Minibinder variants against a Pseudoalteromonas class GN sortase

The target was a class GN sortase from Pseudoalteromonas.

Target sequence: MGKQRGRYALYGVFALGLLLFTQGGYVQAKAWLAQHLIERAWQQSLIRQGTAVAPWYYADTHVVAKLSVPDLALERYVLAGASGRNLAFGPAHALASSPLGSDGSSVIAAHNDTHFAFLRHVQVGDILVLSLADGRQLSYRIEQKQVVHQEQTAAASAPGLHLVTCYPFNSPASGTDLRLLVSASLISSSSKSTTIA

Starting binder sequence: SSELAKKFAKALMAMLKQGMSPEDIAKEMNKMFKEAAKQGLSNKDQEEIMKELKKVLKEYMKEQGGGEDSEEAVEKMTSMLNVAMMWAEVD

The two are predicted to dock like this:
Amino acid sequence: MGKQRGRYALYGVFALGLLLFTQGGYVQAKAWLAQHLIERAWQQSLIRQGTAVAPWYYADTHVVAKLSVPDLALERYVLAGASGRNLAFGPAHALASSPLGSDGSSVIAAHNDTHFAFLRHVQVGDILVLSLADGRQLSYRIEQKQVVHQEQTAAASAPGLHLVTCYPFNSPASGTDLRLLVSASLISSSSKSTTIA
Amino acid sequence: SSELAKKFAKALMAMLKQGMSPEDIAKEMNKMFKEAAKQGLSNKDQEEIMKELKKVLKEYMKEQGGGEDSEEAVEKMTSMLNVAMMWAEVD
């Protein structure tokens, strides 16, 4: 009886270990595939002149923009809607804020340990480029980088682009009360031109 | 989702009618957003919630003698609530 129970307990620990190992590999494979599908959906949206393209058939989102930070040589695909699921895959546009590329206040959120980790290093004066599926490229200059308390929920009322993430970076505690808000103003807009004739 | 949005809307209207300060309203709404975020909010849930909250703000401001200033106040409050909901999801 005790010998049999010890053997089953050992099998249980081993099986749990195998499950956790294979789930780790599975999670990474899913993340890699998701990024490829997101990039493909973006390219298809460009071809279809901005038509929303879901990255997979049951997705409740689509790619609305590509965010580029030239000084850091990085790009991020921005998803429609800041649900917890979407935030796992990339930065997300807050659907109740103004549409990206409009004259209003547009808000993008992301986690500070992945997609918006670079916000630690941006400075006032740095350039953000937002590429829209309709062919527009919008250049923004960072005007303000501020830390706000989550109970101070006033959004920047100024027209422009606002990036938000948790603060501080590398906090040993999860669920902090602070947020980093990076606010940028539009400095130029252009449309891609590919035809010479 | 529709029922959740109506729950948020009812709570906001009650707080507004009680004359709660904007700061106290923000604290209570942030608590409600954090609790809802634990159970997962889809894009559809978030859209429905914000739609109903904006409707409540419009109705309340109309009752307070609306005008051009009330329209601006509605947009400001809507933006603040949207940011609060996003911040609950980021955490």

Every structure and binding outcome here came from computation rather than experiment.

With glutamine in place of the binder's Glu89, the predicted interface became weaker. Neither this helix 4 variant nor the start could be placed reliably on the target, so no contacts explained the cost of removing the charge. The start remained the running best.

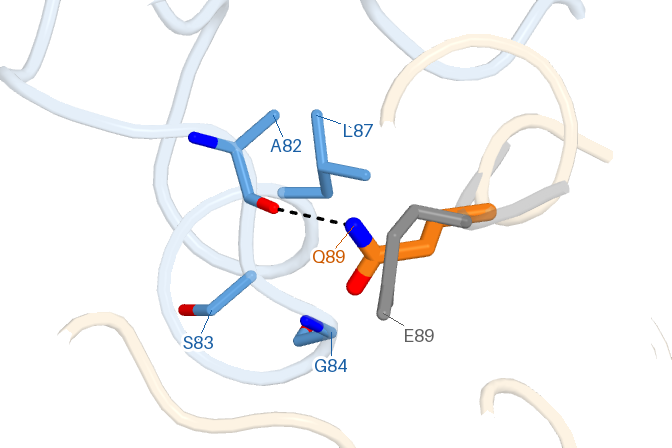
Glutamine (orange) in place of Glu89 (gray), with target Ala82, Ser83, Gly84 and Leu87 in blue. These views use one predicted model apiece and draw its polar contacts as dashes; only those that persist from model to model count as bonds in the text.

The computed interface for aspartate in place of Glu89 was worse than that of the running best. Aspartate kept the charge on a shorter side chain, but the binding geometry again remained uncertain, and glutamate stayed.

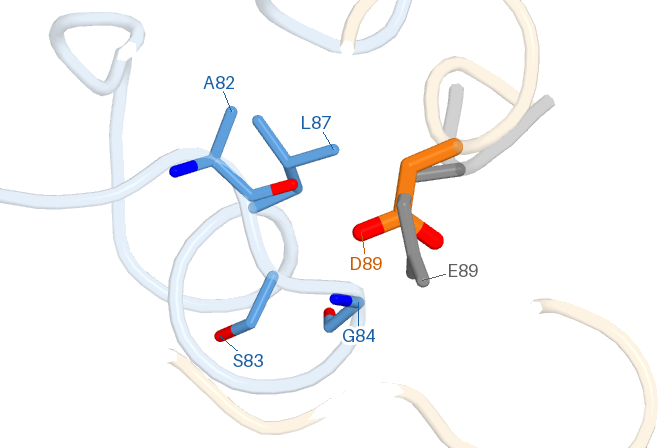
Aspartate in place of Glu89, with target Ala82, Ser83, Gly84 and Leu87.

When the binder carried glutamine in place of Ser79 and methionine in place of Trp87, both in helix 4, its predicted affinity rose. The complex now had a defined arrangement. Met87 lay against target Gln150 and hydrogen-bonded through its backbone to target Arg179, while Gln79 only grazed target Ser97, Ser98, Ser105 and Ser157. Flexible methionine may have fitted where tryptophan could not, but neither substitution was tested alone. Both were carried forward.

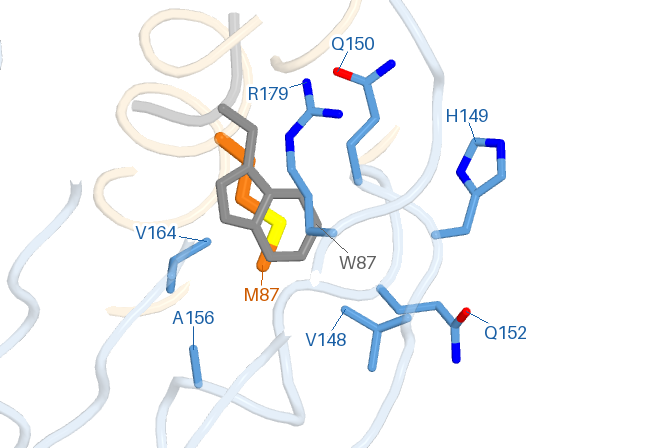
Methionine in place of Trp87, with target residues including Gln150, Val164 and Arg179.

Methionine in place of Gln46, in helix 3, left predicted affinity diminished versus the running best. Gln46 had hydrogen-bonded to the backbone of target Ala82, and with methionine the binder lost its reliable placement. That bond probably helped to position the helix, and glutamine was retained.

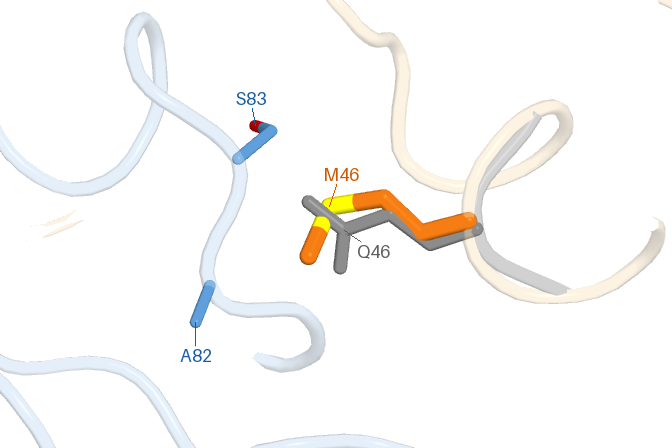
Methionine in place of Gln46, with target Ala82 and Ser83.

According to the model, tyrosine in place of Asp91 likely had no effect on binding. This terminal loop residue traded contact with target Gly175 for packing and a backbone hydrogen bond with target His111. Other contacts appeared too, including binder Met87 against target Val164, but they brought no net benefit, and Asp91 stayed.

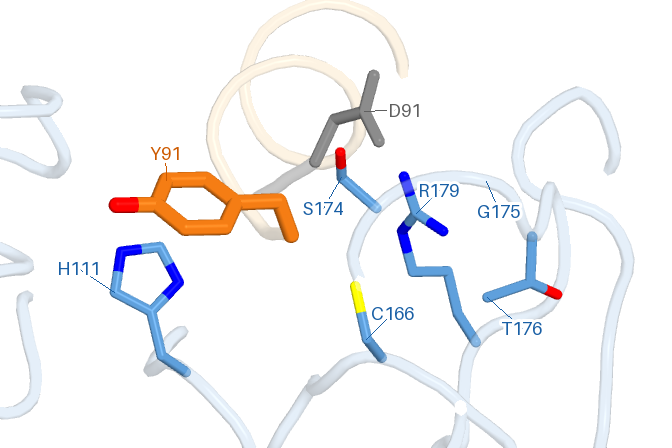
Tyrosine in place of Asp91, with target residues including His111 and Gly175.

With lysine in place of Asn30, in helix 2, the predicted interface became far weaker. Asn30 had only brushed target Gln150 and Glu151, and the lysine design had no dependable bound position. A positive charge might have seemed suited to the nearby glutamate, so the contacts did not explain the loss. Lysine was dropped.

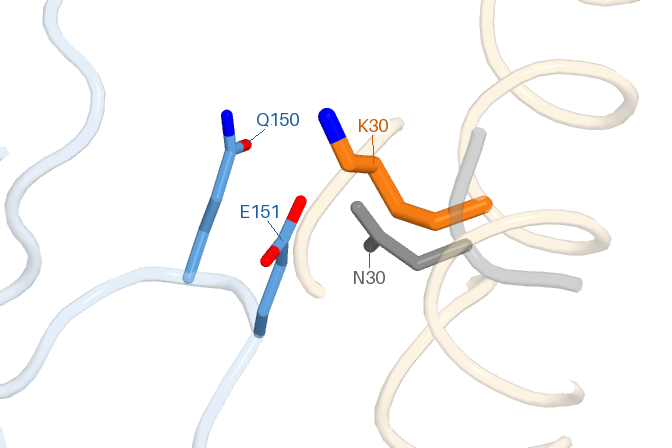
Lysine in place of Asn30, with target Gln150 and Glu151.

The computed interface for leucine in place of Asn30 was far better than that of the running best. Leucine packed against target Gln150 and Glu151, probably covering the nonpolar stems of these polar side chains. Binder Lys34 exchanged its salt bridge with target Asp177 for a hydrogen bond to Gln150. In helix 4, Gln79 gained a hydrogen bond to the backbone of target Ala156, and Met80 reached target Ala154. This design became the running best.

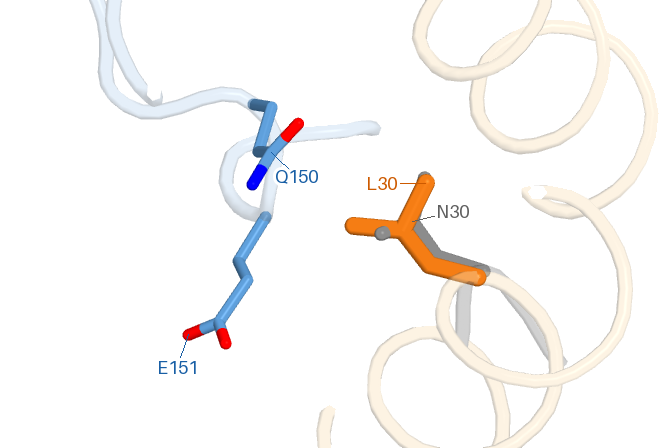
Leucine in place of Asn30, with target Gln150 and Glu151.

When the binder carried asparagine in place of Val90, its predicted affinity fell sharply. Valine, at the end of helix 4, had rested against target Ala109, Cys166 and Arg179. Asparagine still met Ala109 and formed hydrogen bonds with target Val164 and Arg179, while binder Gln79 lost its bond to target Ala156. The new bonds probably failed to repay the cost of stripping water from an amide in a largely nonpolar site. Valine stayed.

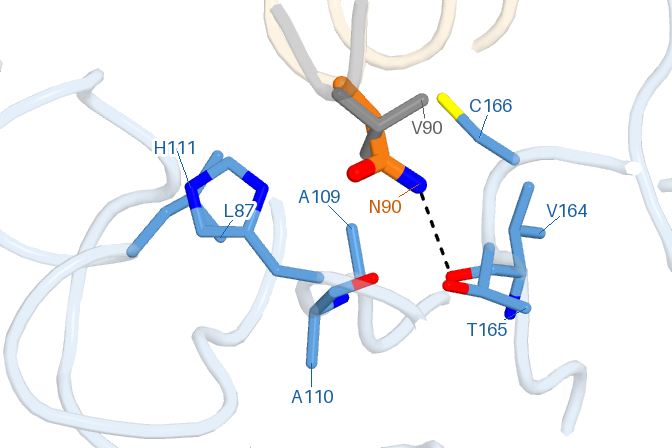
Asparagine in place of Val90, with target residues including Ala109, Val164 and Cys166.

Asparagine in place of Val83, in helix 4, left predicted affinity about level with the running best. Valine had touched target Thr153 and Ala156, whereas asparagine packed against Thr153 and hydrogen-bonded to its backbone. That bond may have offset the links lost from binder Gln79 to target Ala156 and from binder Met80 to target Ala154. The substitution was not kept.

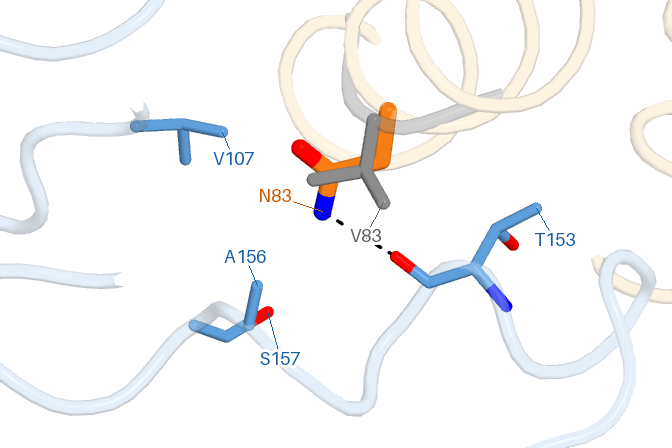
Asparagine in place of Val83, with target Val107, Thr153, Ala156 and Ser157.

According to the model, methionine in place of Glu47 likely enhanced binding. Both residues lay against target Leu95 from helix 3, so the gain plausibly came from giving that leucine a hydrophobic partner instead of a charged one. Met47 was carried forward.

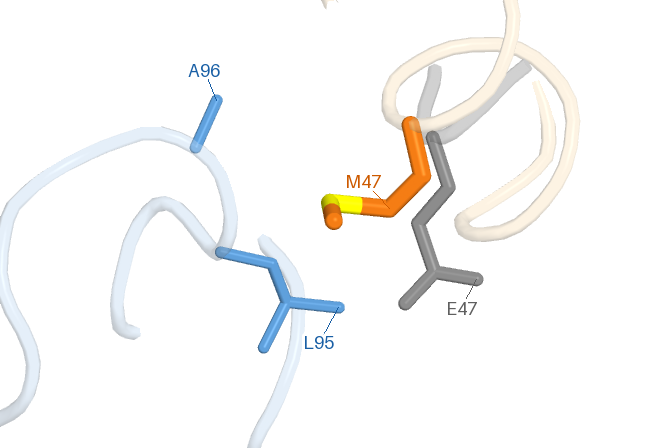
Methionine in place of Glu47, with target Leu95 and Ala96.

With phenylalanine in place of Met50, in helix 3, the predicted interface became neither stronger nor weaker. Either hydrophobic side chain covered target Ala96, and the ring apparently added little. Binder Asn82 gained contact with target Ser97, while binder Asn43 lost a hydrogen bond to the backbone of target Ser83. Met50 stayed.

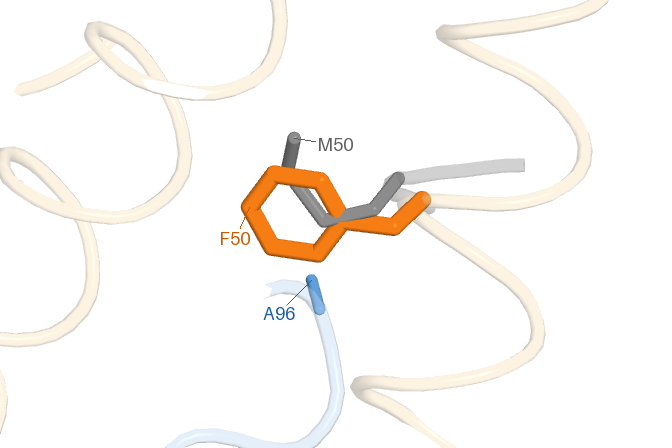
Phenylalanine in place of Met50, with target Ala96.

The computed interface for threonine in place of Asn82 was better than that of the running best. From helix 4, asparagine had met only target Ala96, while threonine also reached target Ser97. Its compact, branched side chain may have fitted more closely against these small residues. Thr82 joined the running best.

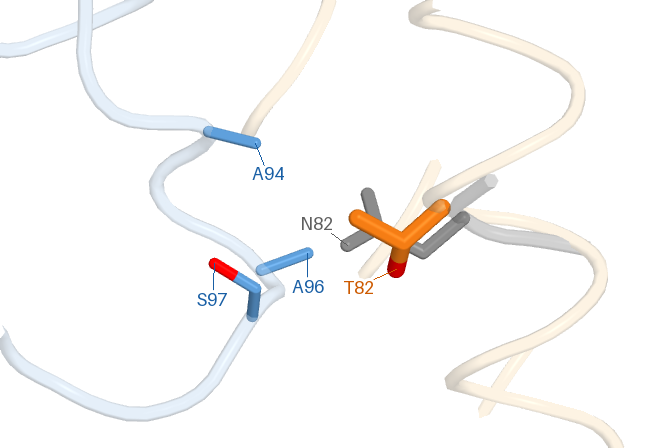
Threonine in place of Asn82, with target Ala94, Ala96 and Ser97.

When the binder carried methionine in place of Leu30, arginine in place of Lys34 and serine in place of Gln79, its predicted affinity fell steeply. Met30 kept contact with target Gln150 but not Glu151. Arg34 formed a salt bridge with target Asp177 and lacked lysine's hydrogen bond to Gln150. Ser79 bonded to target Ser157, whereas the longer glutamine had bonded to target Ser105 and the Ala156 backbone. Binder Met80 also came away from target Thr153 and Ala154. The loss could not be assigned to any one substitution, and all three were dropped.

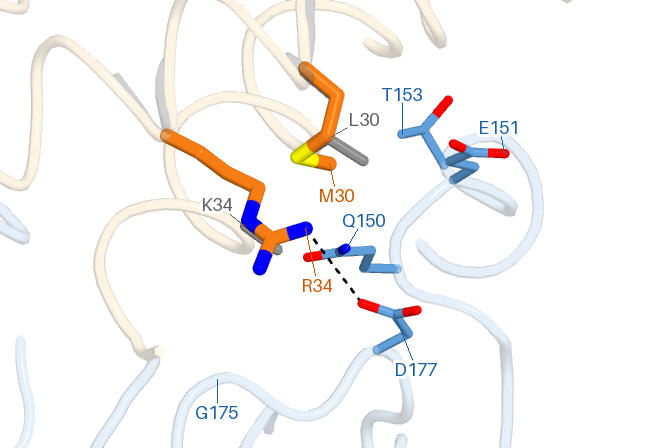
Arginine in place of Lys34 and methionine in place of Leu30, with target residues including Gln150, Glu151 and Asp177.

Leucine in place of Val90 left predicted affinity essentially unchanged. It kept contact with target Ala109, Thr165 and Arg179 and added Ala110 and Val164, but gave up target Cys166 and a backbone hydrogen bond to target His111. The site seemed to accept either aliphatic side chain, and the running best was unchanged.

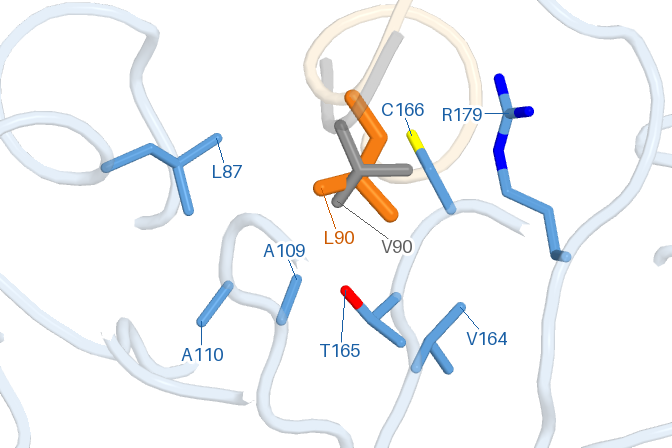
Leucine in place of Val90, with target residues including Ala109, Ala110, Val164 and Cys166.

According to the model, isoleucine in place of Gln79 likely diminished binding. Hydrogen bonds to target Ser105 and Ala156 gave way to packing against target Ser97 and Ser157. Farther along the helix, Val90 lost its contact with target Ala109 and its backbone bond to target His111. The branched side chain may have shifted the helix without making up for the lost bonds, and it was not kept.

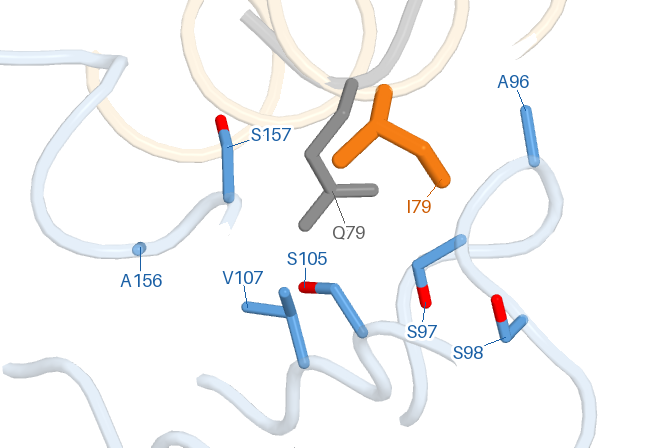
Isoleucine in place of Gln79, with target residues including Ser97, Ser105, Ala156 and Ser157.

With methionine in place of Gln79, valine in place of Met86 and leucine in place of Val90, the predicted interface became stronger. Met79 lay against target Ser97 and Ser105 without glutamine's hydrogen bonds. Val86 touched only target Val107, where methionine had also reached Ala82, Ala94 and Ala109. Leu90 again extended to target Ala110 and Val164, and binder Glu89 gained contact with target Ser83. Leucine alone had been neutral, so a smaller residue at 86 may have complemented it one turn away, though the separate contributions were unresolved. All three were kept.

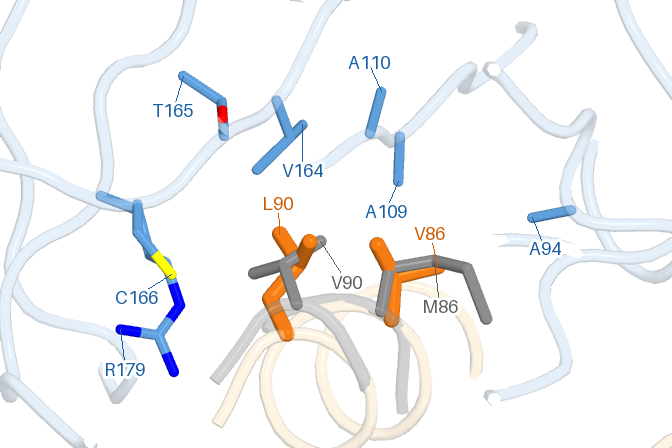
Leucine in place of Val90 and valine in place of Met86, with target residues including Ala94, Ala109, Ala110 and Val164.

This last design was the best overall, with a confidently modelled interface and far better predicted binding than the start. It differed from the start by Leu30, Met47, Met79, Thr82, Val86, Met87 and Leu90.

Final binder sequence: SSELAKKFAKALMAMLKQGMSPEDIAKEMLKMFKEAAKQGLSNKDQMEIMKELKKVLKEYMKEQGGGEDSEEAVEKMTMMLTVAMVMAELD

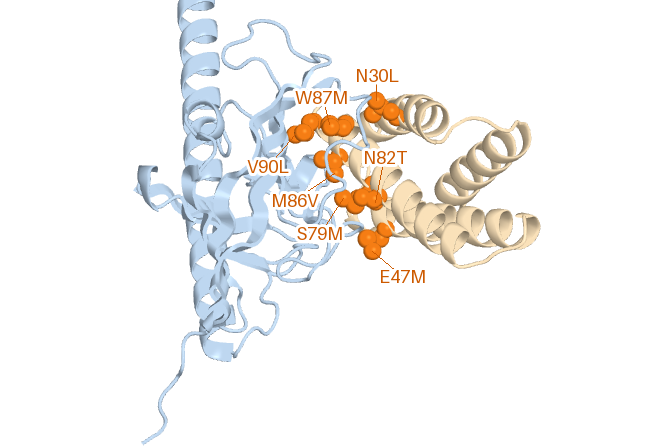
The final complex, with the target pale blue, the binder pale orange and side chains that differ from the start as orange spheres.

Overall, the predictions favored a largely hydrophobic face on binder helix 4. It held valine or leucine at 90 against target Ala109 and Arg179, methionine at 87 by target Gln150 and Val164, and threonine at 82 against target Ala96 and Ser97. Position 79 appeared to suit glutamine or methionine, both long enough to reach target Ser105, although these, like Met87 and Val86, entered only alongside other substitutions. On helices 2 and 3, the predictions favored leucine at 30 against target Gln150 and Glu151, and methionine at 47 against target Leu95.

They also favored keeping the binder's polar Gln46 and Glu89, which in the final model hydrogen-bonded to the target backbone at Ala82 and Gly84, respectively. Positions 50, 83 and 91 each tolerated the alternative tried. The single substitutions most clearly to avoid were lysine at 30 and asparagine at 90, with smaller predicted losses for methionine at 46, isoleucine at 79 and glutamine or aspartate at 89.